The target is the plasmid stabilization protein from Roseateles.

Target sequence: MKVCLHVEAQSDLLSIRKYIAARNQRRASSFVRELLDKIEGLAQMGDSFPVIARYARSGLRRRIHGNYQIIYRVFEEENTVDVLYVLHTSRDNVAFLAAWE

Starting nanobody, numbered sequentially along its chain: EVQLVESGGGLVQPGGSLRLSCAASGFTIHSYAMSWVRQAPGKGLEWIGRIYYHNITIYNPSLKSLVTISRDNSKNTLYLQMNSLRAEDTATYYCAKDKDDDTFSANYVDEIDYWGQGTTVTVSS

All structures and shifts in binding described here are computed predictions, not measurements.

## Step 1: positions 58 and 104

As a variant of the starting design, I to T at position 58 with F to D at position 104 is predicted to be a far weaker binder. Originally, binder I58 in CDR2 rests on target L5, V7 and Q10, while F104 in CDR3 nestles among target Q10, L13, L14, V32 and L36. The variant cannot be placed reliably. Burying a charge among these mostly hydrophobic helical residues is probably costly, though either change could contribute.

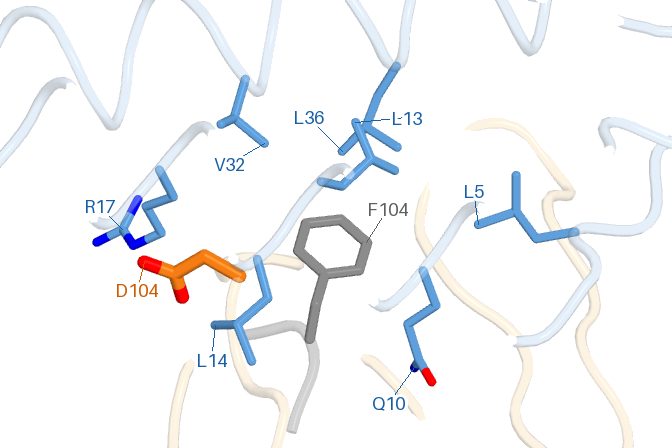
F to D at position 104, overlaid on the earlier pose near target L13, L14, V32 and L36, with the old side chain gray, the new one orange and target residues blue. The close-ups each come from a single predicted structure, whose polar contacts are dashed; a bond that most other predictions lack is treated as absent in the text.

## Step 2: position 54

The model suggests that H to D at position 54 leaves affinity lower than before. Binder H54 in CDR2 lies against target E40 and hydrogen-bonds to it. No dependable pose emerges with aspartate, but repulsion between neighboring carboxylates is a plausible cause.

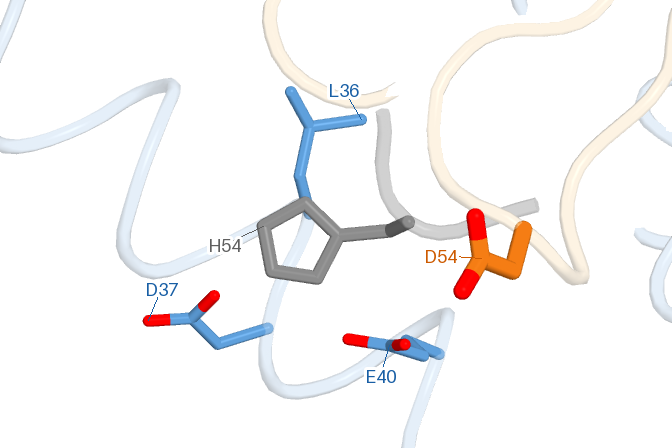
H to D at position 54, overlaid on the earlier pose near target D37 and E40.

## Step 3: positions 57 and 58

Here the changes are T to P at position 57 and I to T at position 58, and the result is predicted to bind about as tightly as the start, which stays the best design so far. Binder T57 pairs its backbone with target strand residues V3 and L5. Proline, lacking an amide hydrogen, keeps only the L5 pairing, and binder I56 also loses V3.

Possibly in compensation, binder T58 retains isoleucine's contacts and hydrogen-bonds to the target's L5 backbone, while binder W47 and Y52 gain packing. Threonine's tolerance here points toward position 104 as the main problem in step 1.

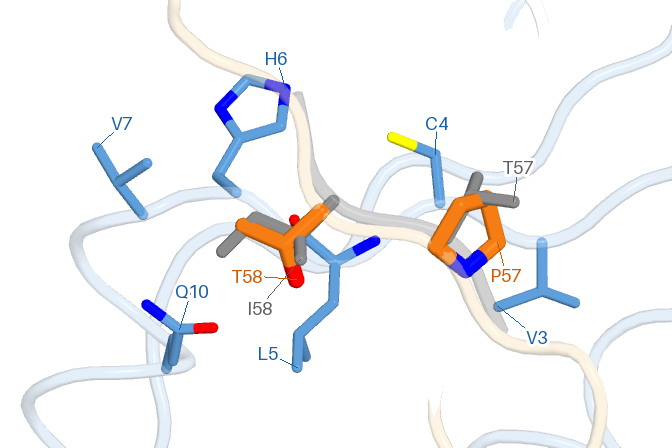
T to P at position 57 and I to T at position 58, beside target V3, L5 and V7.

## Step 4: position 52

My read on Y to R at position 52 is a probable loss in computed affinity. Binder Y52 in CDR2 hydrogen-bonds to target Q10. Arginine can donate hydrogen bonds too, but its flexible, charged chain may substitute poorly for a ring. The variant's placement is uncertain.

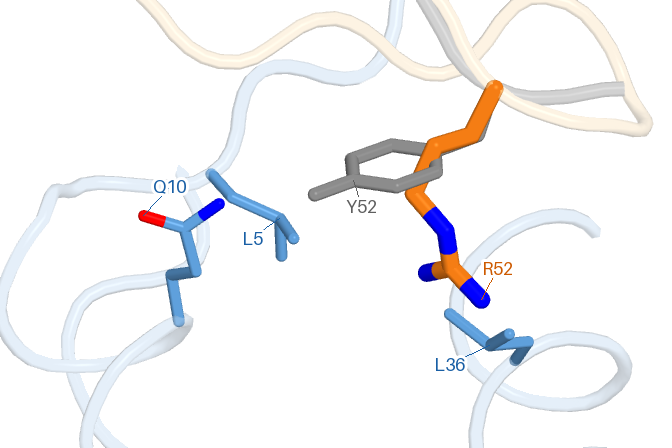
Y to R at position 52, overlaid on the earlier pose near target L5, Q10 and L36.

## Step 5: position 52

The variant with Y to K at position 52 is expected to bind more weakly than the starting design. Again, no trustworthy pose shows what replaces the bond to target Q10. With target L5 and L36 nearby, the site may be too greasy for a positive charge.

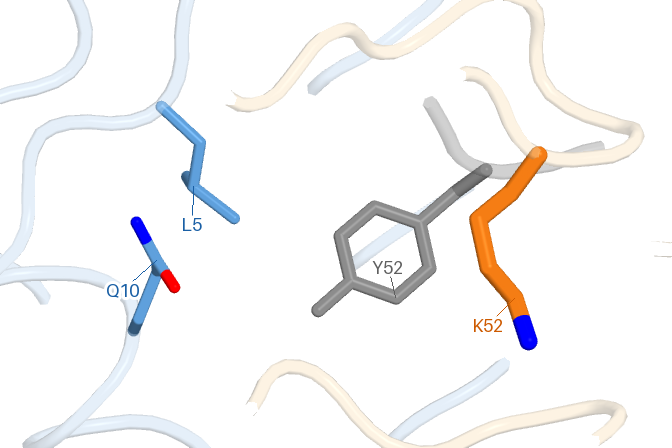
Y to K at position 52, beside target L5 and Q10.

## Step 6: position 58

Following I to Y at position 58, the target is predicted to be bound better, and this becomes the best design so far. Tyrosine keeps target V7 and Q10 and trades L5 for H6. Elsewhere, binder P61 leaves target V7, but binder Y53 gains packing against target L36 and hydrogen bonds to D37 and the R33 backbone. The benefit may therefore be partly indirect.

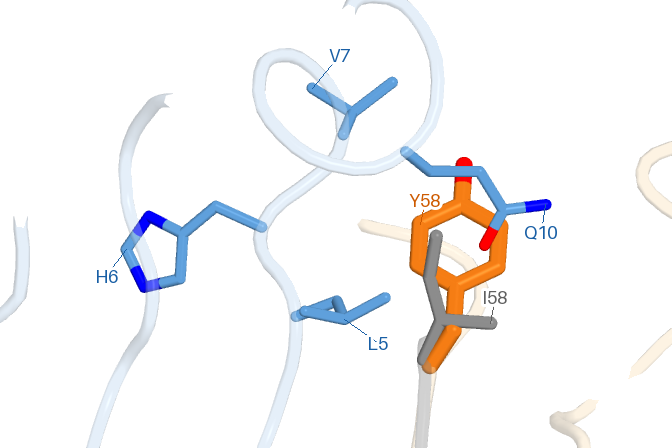
I to Y at position 58, beside target L5, H6, V7 and Q10.

## Step 7: positions 55 and 58

As a variant of the best design so far, N to R at position 55 with Y to D at position 58 is a far weaker binder in the model. Binder N55 only grazes target V3, whereas Y58 covers target H6, V7 and Q10. Exchanging that packing for a charge seems the likelier cause, but the changes are not separated and the new pose is unresolved.

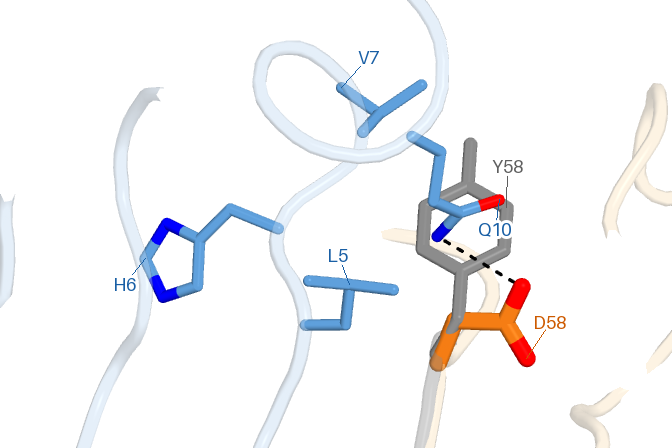
Y to D at position 58, beside target H6, V7 and Q10.

## Step 8: position 52

The model suggests that Y to D at position 52 leaves affinity far lower than before. In the best design so far, binder Y52 leans on target L5. Aspartate yields no convincing pose, and its short, charged side chain presumably cannot cover that leucine. Charges of both signs fare poorly here.

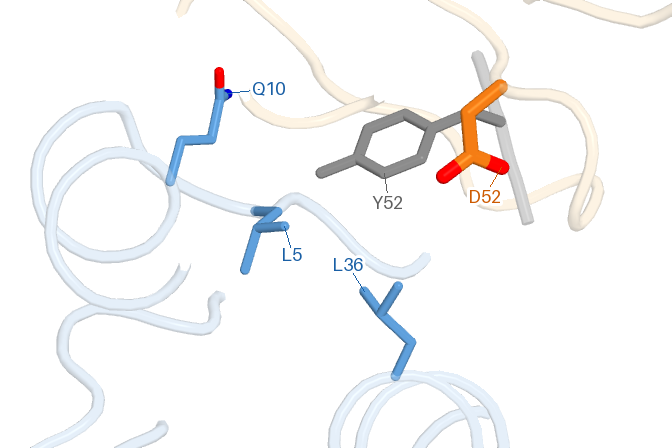
Y to D at position 52, beside target L5, Q10 and L36.

## Step 9: positions 52 and 57

Now Y to N at position 52 joins T to P at position 57, and the result is predicted to bind far more loosely than the best design so far. The pair puts both ring packing on target L5 and backbone pairing with target V3 at risk, although the new contacts are uncertain. Proline is tolerated in step 3, in different company, so the missing ring is the stronger suspect.

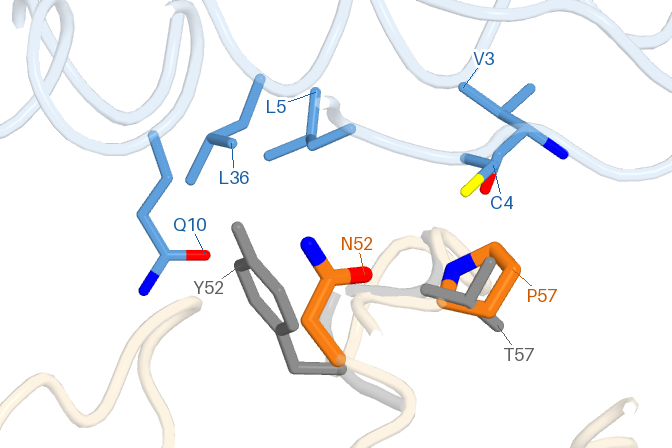
Y to N at position 52 and T to P at position 57, overlaid on the earlier pose near target V3, L5 and Q10.

## Step 10: positions 52 and 108

I read Y to F at position 52 with Y to W at position 108 as a probable gain in modelled affinity, and both are carried forward. Binder F52 keeps target L5 and adds L36, consistent with a hydrophobic site that needs no hydroxyl. In CDR3, Y108 only brushes target Q10, and W108 makes no lasting contact, though an indirect contribution remains possible.

Meanwhile, binder P61 regains target V7, binder D102 forms a salt bridge with target R33, and binder K64 loses its bridge to target D82.

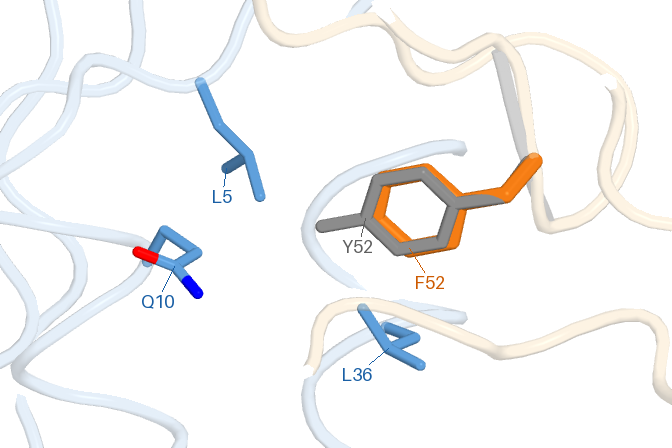
Y to F at position 52, beside target L5, Q10 and L36.

## Step 11: position 104

The variant with F to K at position 104 is expected to bind far more weakly than the best design so far. Binder F104 sits against target Q10, L13, L14 and V32, and its backbone hydrogen-bonds to Q10. Lysine leaves the model without a reliable arrangement. This single change supports the inference that the patch needs a hydrophobic partner.

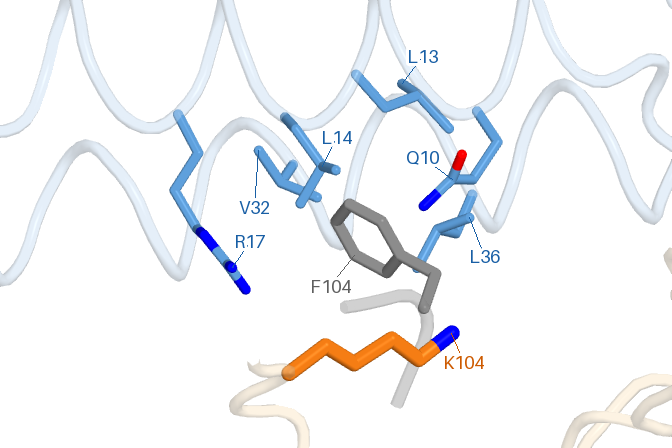
F to K at position 104, overlaid on the earlier pose near target Q10, L13, L14 and V32.

## Step 12: position 56

Following I to T at position 56, the target is predicted to be bound far worse. Binder I56 in CDR2 spans target strand residue L5 and helix residues L36, I39 and E40. Threonine gives no settled pose, and is probably too small and polar to fill this junction.

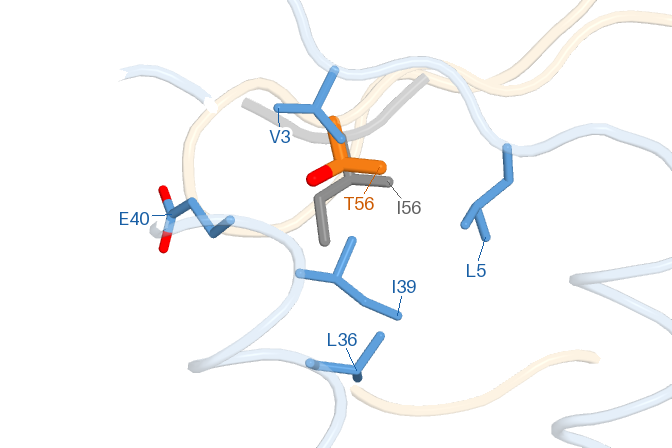
I to T at position 56, overlaid on the earlier pose near target L5, L36, I39 and E40.

## Step 13: position 58

As a variant of the best design so far, Y to V at position 58 is computed to be a stronger binder, and it is kept. By this stage binder Y58 touches target L5 and Q10. Valine holds both and adds V7, while binder K64 recovers its salt bridge with target D82. Since tyrosine earlier outranks isoleucine, smaller is not simply better, and the fit may depend on the surrounding residues.

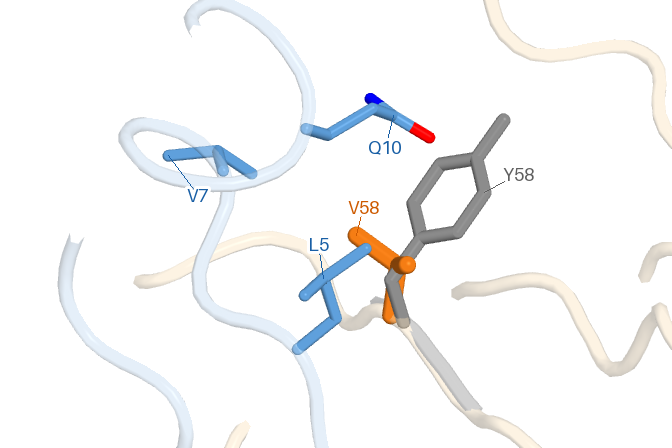
Y to V at position 58, beside target L5, V7 and Q10.

## Step 14: position 53

The model suggests that Y to A at position 53 lowers affinity. Binder Y53 lies across target L36 and D37, hydrogen-bonding to D37 and the R33 backbone. Alanine sustains none of this, and binder D102 loses its bridge to target R33. Binder H54 picks up target L36 and D37, apparently without making up the difference.

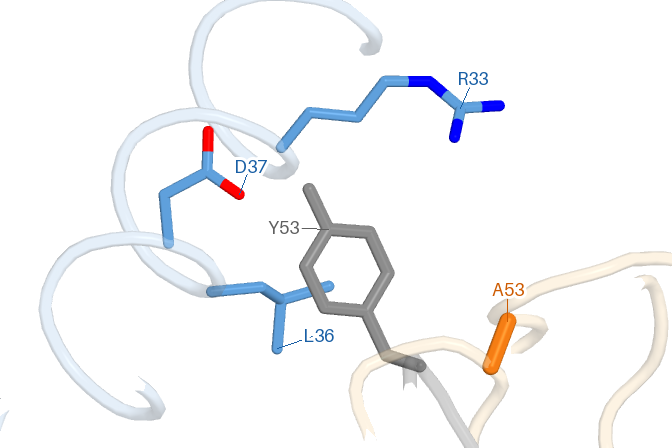
Y to A at position 53, beside target R33, L36 and D37.

## Step 15: position 102

The change here is D to E at position 102, and predicted binding is about as tight as before, so aspartate stays. Both CDR3 side chains form a salt bridge with target R33. The longer glutamate also rests against that arginine without evident benefit, suggesting that length matters little.

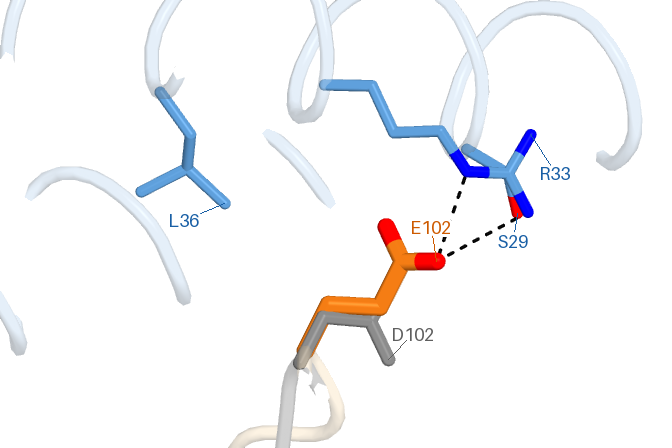
D to E at position 102, beside target S29, R33 and L36.

## Step 16: positions 54 and 102

My read on H to A at position 54 with D to Q at position 102 is a probable loss in predicted affinity, so neither is kept. Binder A54 still touches target E40, as histidine does. Neutral Q102 gives up the salt bridge to target R33 and contacts L36 instead. The lost charge pair is a reasonable explanation, but the smaller side chain at position 54 may also matter.

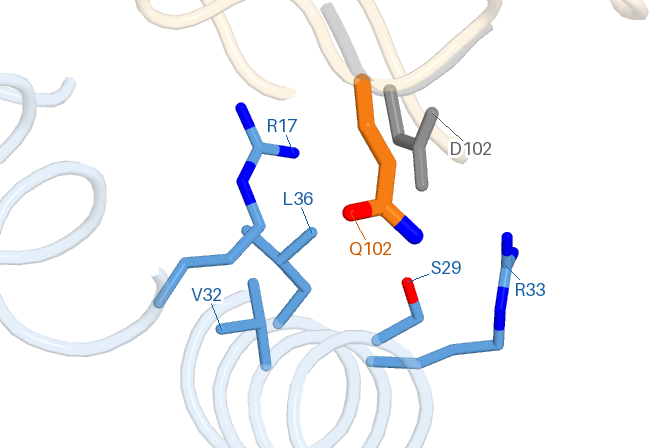
D to Q at position 102, beside target V32, R33 and L36.

## The resulting design

The best design overall comes from step 13 and is predicted to bind far better than the start. It carries Y to F at position 52, I to V at position 58 and Y to W at position 108.

Final sequence: EVQLVESGGGLVQPGGSLRLSCAASGFTIHSYAMSWVRQAPGKGLEWIGRIFYHNITVYNPSLKSLVTISRDNSKNTLYLQMNSLRAEDTATYYCAKDKDDDTFSANWVDEIDYWGQGTTVTVSS

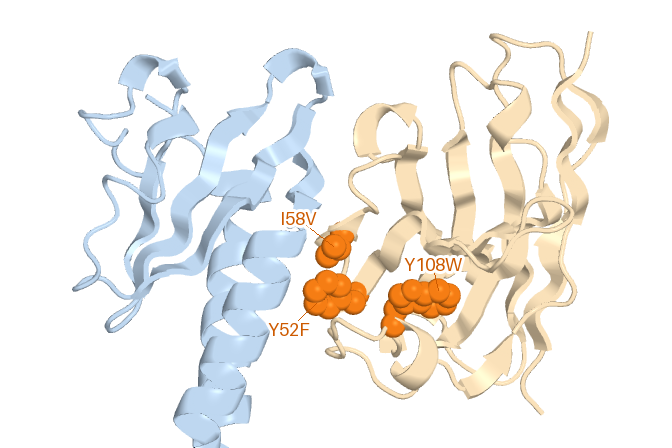
The final complex, with the target pale blue, the binder pale orange and side chains that differ from the start as orange spheres.

## What this target wants

The predictions favor hydrophobic anchors on the binder: F104 against target L13, L14 and V32, isoleucine at position 56, and an aromatic ring at position 52 against target L5 and L36. Position 58 accepts several uncharged side chains, with valine favored in the final setting.

Around these anchors, the favored design pairs the binder's T57 backbone with the target strand and keeps binder Y53 against target L36 and D37. An acidic side chain at position 102 meets target R33, and framework K64 meets target D82.

The predictions argue against charges at positions 52 and 104, aspartate at position 54 and probably at 58, threonine at position 56, and trimming position 53 to alanine.